Designing a minibinder against PTS glucose transporter subunit IIA

How can a small helical protein cover a surface that mixes oily side chains with carboxylates and exposed backbone? Burying the oily groups is usually rewarding, but polar groups that lose their water need new partners. This is the problem posed by a site on PTS glucose transporter subunit IIA from Lachnospiraceae. All structures and outcomes here come from computer prediction, with no laboratory measurement behind them.

Target sequence: MFFKKKEFEIVSPMKGRLISIKDVPDDTFREEMIGKGVAILPDGNEIYAPASGTITTVFPTAHAIGLTTKDGIDLLIHIGLDTVNLKGEGFAVKVQTGEEVQAGDLLLVADFEKIRQAGYRLESPLIICNPEVCKKIVYSDPAFVNPGDVVMKFLK

Starting binder: MRKRTFEEQLDNFLFKVEFFVETFEREIDRGADDDFIDDLIKRFDKFQRKYEKIFREEFKTNREAYERYTKAKKRYFKLAKEFRKRN

Backbone model:
Amino acid sequence: MFFKKKEFEIVSPMKGRLISIKDVPDDTFREEMIGKGVAILPDGNEIYAPASGTITTVFPTAHAIGLTTKDGIDLLIHIGLDTVNLKGEGFAVKVQTGEEVQAGDLLLVADFEKIRQAGYRLESPLIICNPEVCKKIVYSDPAFVNPGDVVMKFLK
Amino acid sequence: MRKRTFEEQLDNFLFKVEFFVETFEREIDRGADDDFIDDLIKRFDKFQRKYEKIFREEFKTNREAYERYTKAKKRYFKLAKEFRKRN
Repeated sequence: MFFKKKEFEIVSPMKGRLISIKDVPDDTFREEMIGKGVAILPDGNEIYAPASGTITTVFPTAHAIGLTTKDGIDLLIHIGLDTVNLKGEGFAVKVQTGEEVQAGDLLLVADFEKIRQAGYRLESPLIICNPEVCKKIVYSDPAFVNPGDVVMKFLK
Repeated sequence: MRKRTFEEQLDNFLFKVEFFVETFEREIDRGADDDFIDDLIKRFDKFQRKYEKIFREEFKTNREAYERYTKAKKRYFKLAKEFRKRN
């Protein structure tokens, strides 16, 4: 029997510009205290599942969603920075905790123009919260991305 | 460019604490090994060290924030204690 080692892929949850997490103006993300990842500067309002798995958390303020992949990767999708302070204004959630999703399923819609006008930064981190289960995370180079474009790869 | 108010910084801190404790609970429930749990503890301590003293005086007068913070920490300590009892 012959097995080929498979790379696992995490795709962009949104249309926008992929940037390094090191360029996010929030020290807890930039210094990787929450975990390892990338960020997207959005150019659209739809947020899609970056991998197939189970929704583990929909925060009451809707600014962030937790997702655990079938392979045990805990993902955080955080919309903008400090956006917990919007208290749910500008977010429309399309999923619930415990729901199974596939990569590309719509998770929420965020009114980024409203968020920007309220004075919030739009850099939106996509974080692997348990990076120790990943062997060799490879980050895509900064570029414009569409939902579904690969932004991180890893081996287990 | 908008400056964050002190209250907004506090809300952001509380959200991140709560999310971290949820992740910690998930890893404990998953049966993560001691080295992995130690790494989570180190990340939490680093995070707390950076921000907790900033909010220390606020916690003396902001009952809602204090209760939210202590609820999360209480859950964290309960999980850590139960984990150590099993080992």

Each design is made from the incumbent, the best design so far, and compared with it.

What happens when K16E and F19R are made together in the binder's first helix?

Result: The pair is disfavored by the calculation, and no reliable pose emerges. In the starting binder, Lys16 forms a salt bridge with target Asp26 and a hydrogen bond with Thr28, while Phe19 rests on target Ile34, Phe59, Leu76 and Cys129. Charge repulsion and burial of a charge are both plausible costs.

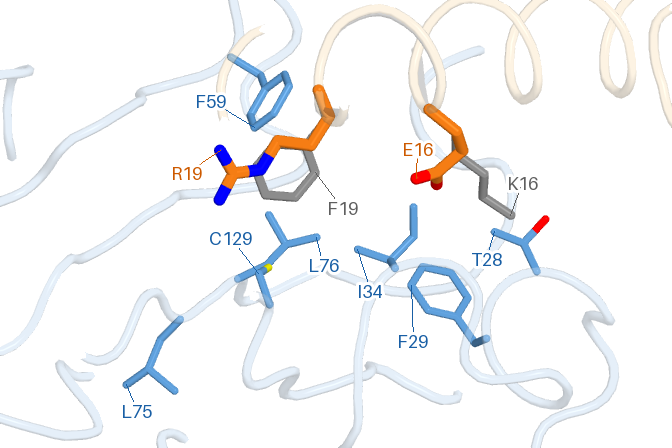
K16E and F19R near target Thr28, Ile34, Phe59 and Leu76, with old side chains gray, new ones orange and target residues blue. Throughout, dashed lines are the polar contacts of just the one model drawn; the discussion ignores those that don't recur across predictions.

How does R30E, farther along the first helix, fare?

Result: It is expected to hurt. Binder Arg30 pairs with target Asp74 and hydrogen-bonds to the backbone of Gly72. The glutamate variant cannot be placed with confidence, possibly because it sets one acid against another.

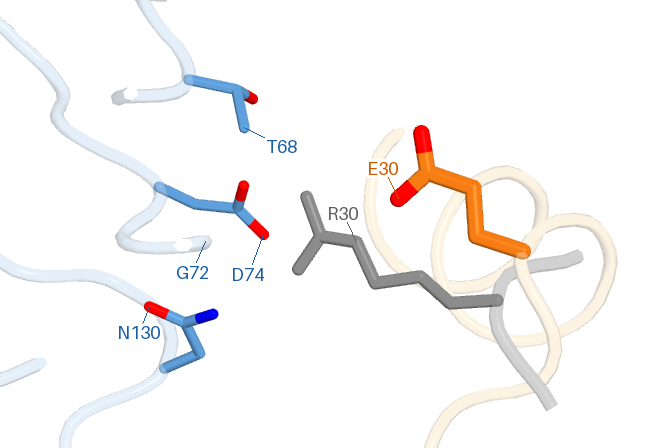
R30E with target Thr68, Gly72 and Asp74.

What does F36L do in the second helix?

Result: The calculation favors it, and this design becomes the incumbent. Binder Phe36 lies against target Asn130 and Glu132, whereas leucine meets Glu132 and Val133. Elsewhere, binder Thr23 reaches target Cys129, though binder Phe19 leaves target Ile34. The smaller side chain may let the helices settle differently.

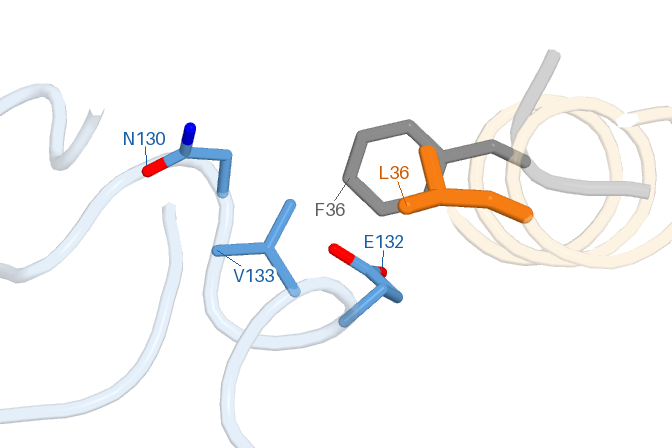
F36L with target Asn130, Glu132 and Val133.

What follows from L36Q with R43Y, both in the second helix?

Result: The design is strongly disfavored, and its pose is uncertain. In the incumbent, Arg43 hydrogen-bonds to the backbone of target Met33, Ile34 and Cys129 and forms a salt bridge with Glu132. Tyrosine probably cannot reproduce that network, but glutamine also makes position 36 polar, so the blame cannot be assigned.

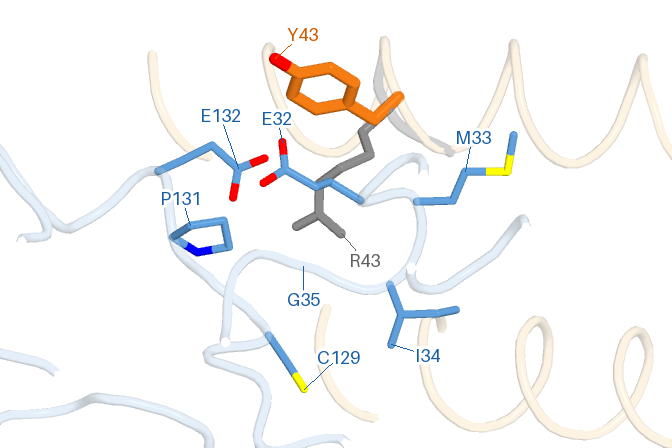
R43Y laid onto the earlier design's pose, with target Met33, Ile34, Cys129 and Glu132.

How do E27M in the first helix and R43H in the second perform together?

Result: They are expected to hurt. Methionine removes an acid near target Asp74 and touches Pro131, but gives up a hydrogen bond to Asn130. Binder His43 only grazes target Glu31 and Met33, and the pose shifts. The lost polar contacts may outweigh any relief of repulsion.

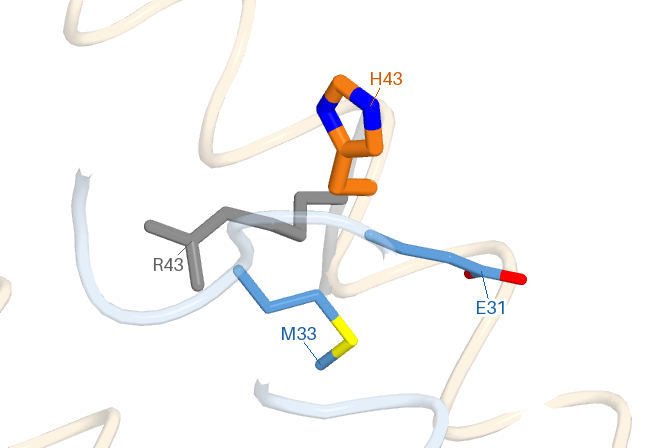
R43H with the old binder laid onto the new pose, beside target Glu31 and Met33.

What is the effect of R43A with K50R in the second helix?

Result: The calculation disfavors the combination. Binder Ala43 keeps only a faint contact with target Met33. Binder Arg50 preserves the lysine's salt bridge to target Glu31 but loses its packing against Met33. The missing network at position 43 is a likely cause, though this design does not isolate it.

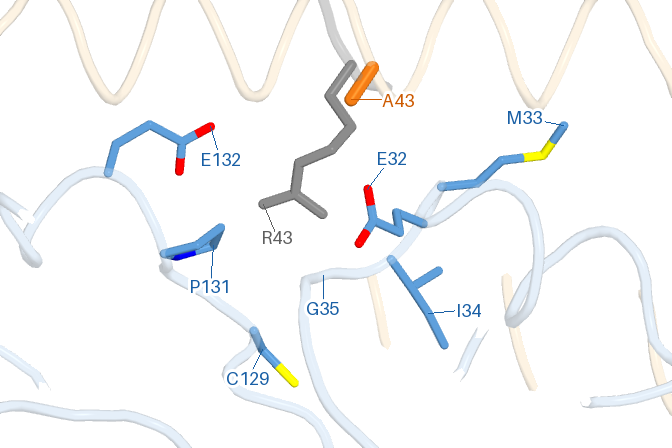
R43A with target Met33, Ile34, Cys129 and Glu132.

Where do R26M in the first helix and Y51G in the second leave the design?

Result: It is disfavored relative to the incumbent. Binder Met26 still touches target Thr56 but loses the arginine's salt bridge to Asp74. Glycine gives up the packing of binder Tyr51 against target Thr28 and Met33, and may loosen the helix. Either replacement could be responsible.

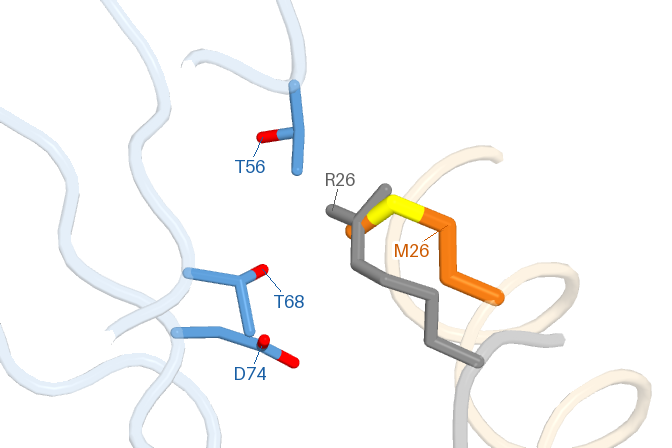
R26M with target Thr56, Thr68 and Asp74.

What comes of R2K in the N-terminal loop with N12D in the first helix?

Result: The pair is expected to help, and both replacements are carried forward. Binder Arg2 rests against target Gly119 and Tyr120, while Lys2 makes a backbone-to-backbone hydrogen bond with Gly119 and a hydrogen bond with Tyr120. Binder Asp12 loses the asparagine's hydrogen bond to target Asp82 and sits near the like charges of Asp26 and Asp82. The loop's new bonds may supply the gain, but neither replacement is tested alone.

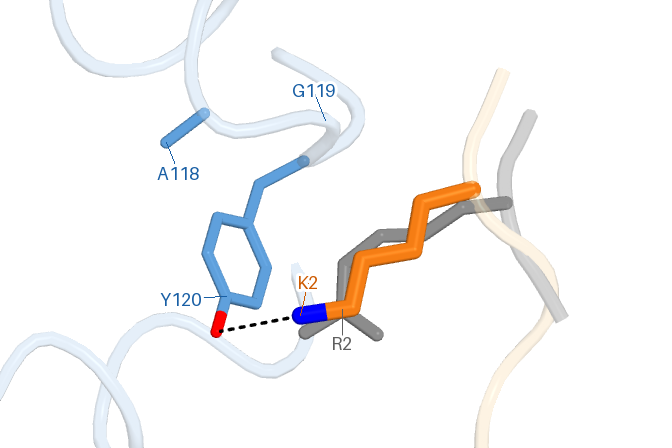
R2K with target Ala118, Gly119 and Tyr120.

How does the binder respond to E22Y and R30K in its first helix?

Result: This design is disfavored by the calculation. Binder Tyr22 keeps a hydrogen bond to target Thr57, packs against it and bonds to the backbone of Thr56. Binder Lys30 retains the salt bridge to target Asp74 and trades a hydrogen bond with Thr68 for one with the Gly72 backbone. Some packing is lost elsewhere, but the contacts do not clearly explain the outcome.

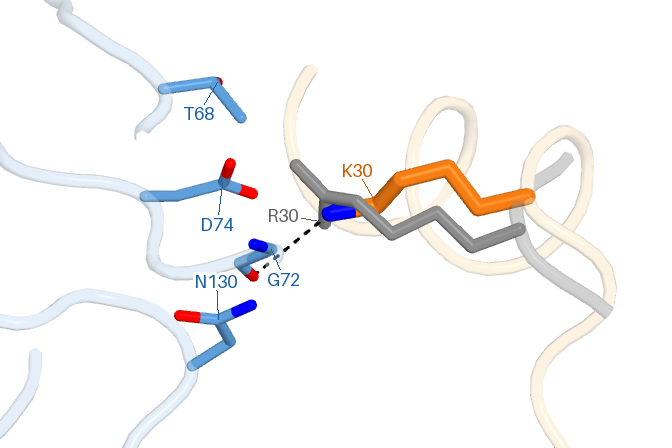
R30K with target Thr68, Gly72 and Asp74.

What if each of the two helices receives a tyrosine, through E27Y and L36Y?

Result: The replacements are expected to hurt. Binder Tyr27 touches target Asn130 without the glutamate's hydrogen bond, and binder Tyr36 meets target Glu132 and Val133 as leucine does. Binder Arg26 and Arg30 both lose some packing, so the added bulk may disturb the local fit.

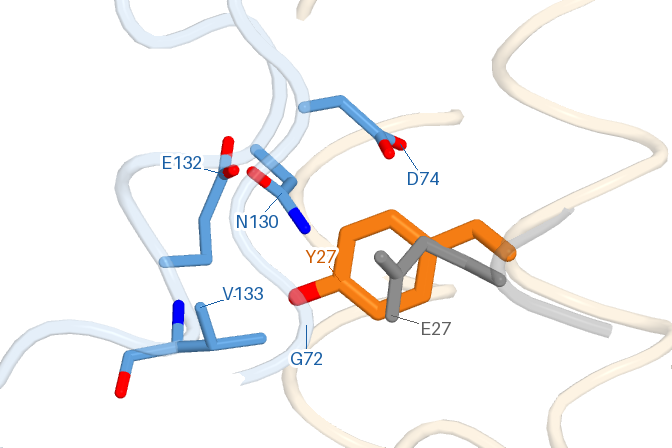
E27Y with target Asp74, Asn130 and Glu132.

What does R30E do in the present incumbent?

Result: The calculation disfavors it here too. Binder Arg30 hydrogen-bonds to target Thr68, lies against Gly72 and pairs with Asp74, whereas glutamate merely brushes Thr68. The same outcome in two backgrounds suggests that an acid is poorly suited to this spot.

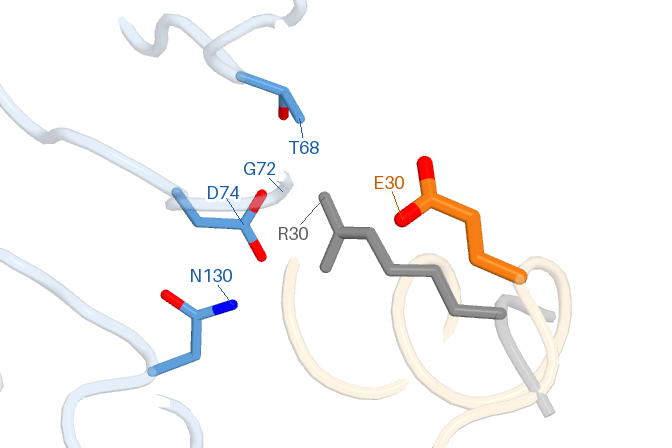
R30E beside target Thr68, Gly72, Asp74 and Asn130.

How does R43N fare on its own?

Result: It is expected to hurt greatly. Binder Asn43 scarcely reaches target Met33, and the arginine's backbone hydrogen bonds, packing against target Pro131 and salt bridge to Glu132 all disappear. This design isolates position 43, where asparagine is probably too short as well as uncharged.

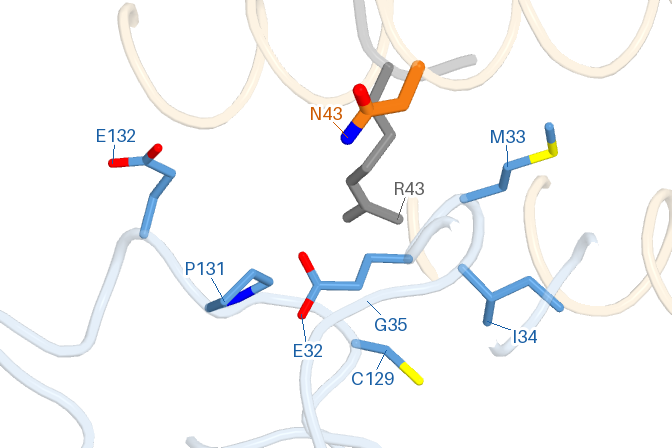
R43N with target Met33, Ile34, Cys129 and Glu132.

What happens when D12R reverses a charge in the first helix?

Result: The calculation strongly disfavors it and yields no dependable pose. Binder Asp12 lies near target Asp26 and Asp82, so charge alone would suggest the opposite outcome. Since asparagine and aspartate are both accommodated, arginine may simply be too large.

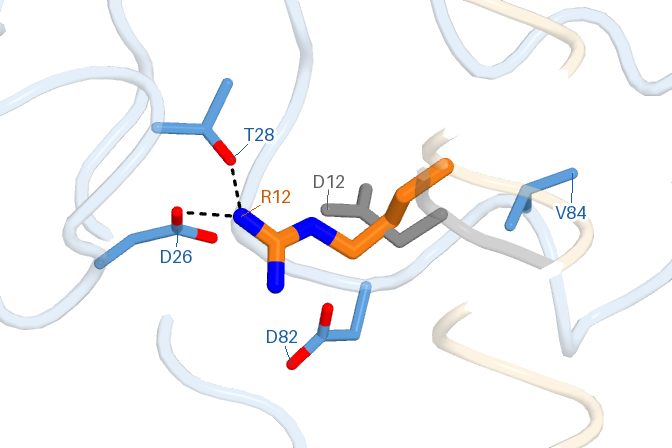
D12R with target Asp26, Thr28, Asp82 and Val84.

What does R43Q do in the second helix?

Result: It is heavily disfavored. Binder Gln43 still packs against target Met33 and hydrogen-bonds to its backbone, but the links to Ile34, Cys129, Pro131 and Glu132 are gone. A neutral amide apparently supplies too little of what arginine's charged guanidinium group offers.

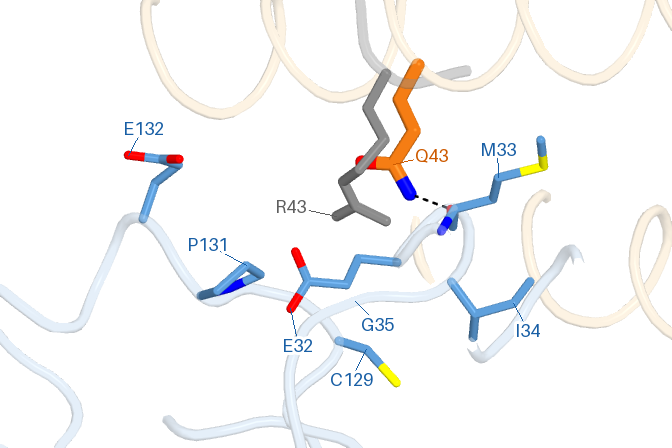
R43Q with target Met33, Ile34, Cys129 and Glu132.

How do K16G and E22K act together in the first helix?

Result: They are expected to hurt by a wide margin. Binder Gly16 loses the lysine's bonds to target Asp26 and Thr28 and its packing against Phe29, leaving a glancing contact with Ile34. Binder Lys22 loses the glutamate's hydrogen bond to target Thr57. Both losses may contribute, as may glycine's low helix propensity.

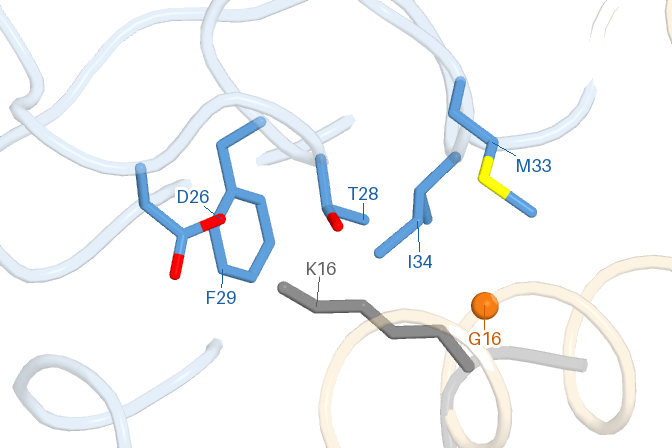
K16G with target Asp26, Thr28, Phe29 and Ile34.

What is the outcome of R43K with K50H in the second helix?

Result: The pair is strongly disfavored by the calculation. Binder Lys43 keeps the salt bridge to target Glu132 but none of the backbone hydrogen bonds. Binder His50 stays against target Met33 but loses salt bridges to Asp27 and Glu31. Positive charge alone may be insufficient at position 43, although the change at 50 clouds that inference.

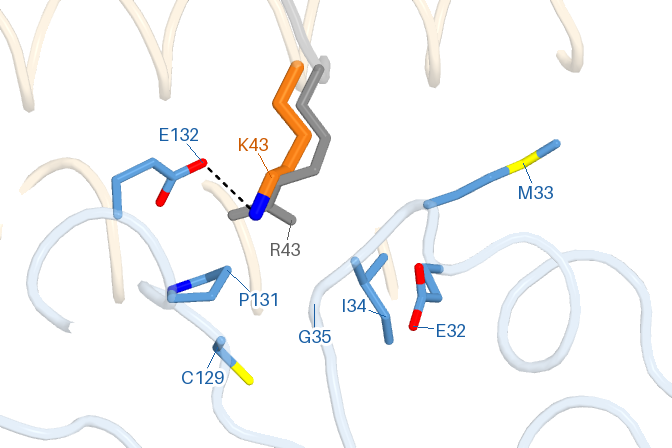
R43K with target Met33, Ile34, Cys129 and Glu132.

What do the neighboring replacements D39S and L40R do in the second helix?

Result: They are expected to help, and this design becomes the incumbent. Both positions touch target Glu132 before and after, with no new salt bridge. Removing an acid and adding a base beside that glutamate plausibly improves the electrostatics, but neither replacement can be credited separately.

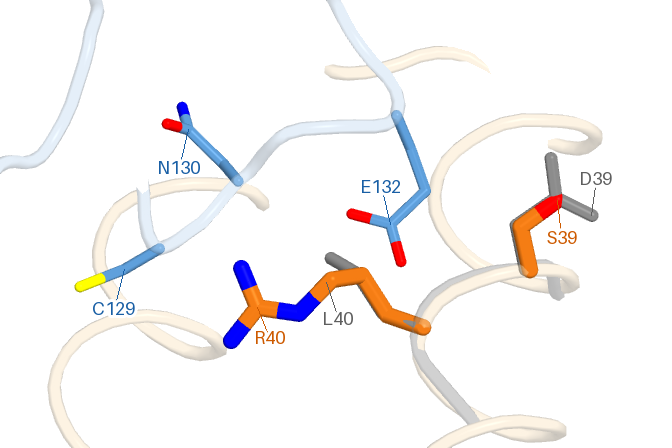
D39S and L40R with target Cys129, Asn130 and Glu132.

This incumbent is the best design overall. It carries R2K, N12D, F36L, D39S and L40R, and the calculation strongly favors it over the start, with a confidently predicted interface.

Final binder: MKKRTFEEQLDDFLFKVEFFVETFEREIDRGADDDLIDSRIKRFDKFQRKYEKIFREEFKTNREAYERYTKAKKRYFKLAKEFRKRN

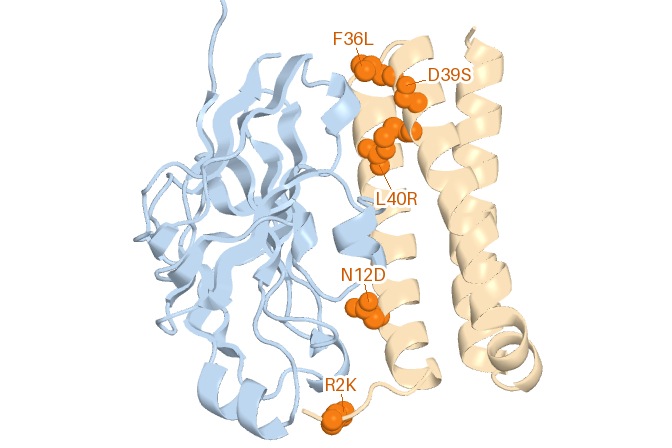
The whole final complex, with the target pale blue, the binder pale orange and side chains that differ from the start as orange spheres.

The predictions favor a binder with a hydrophobic center and well-placed polar groups around it. Binder Phe15 and Phe19 cover the patch around target Phe59, while binder Phe47 and Tyr51 cover target Met33, although none is tested alone. The clearest preference is for arginine at binder position 43, where it reaches both the target's backbone and Glu132. The predictions also support binder Arg30 opposite target Asp74. Paired replacements suggest, less firmly, keeping binder Lys16 opposite target Asp26, binder Lys50 opposite target Glu31, and the hydrogen-bonding glutamates at binder positions 22 and 27.

Near target Glu132, the calculation prefers leucine to phenylalanine at binder position 36 and favors binder Ser39 with Arg40. At the other end of the site, it favors binder Lys2 with Asp12. The changes it argues against are an acid at 30, arginine at 12, any tested substitute for Arg43, and combinations that put a charge at 19 or glycine at 16 or 51. Although the site is acidic, added positive charge is not always predicted to strengthen binding, so each side chain's size and hydrogen bonding need to be weighed alongside its charge.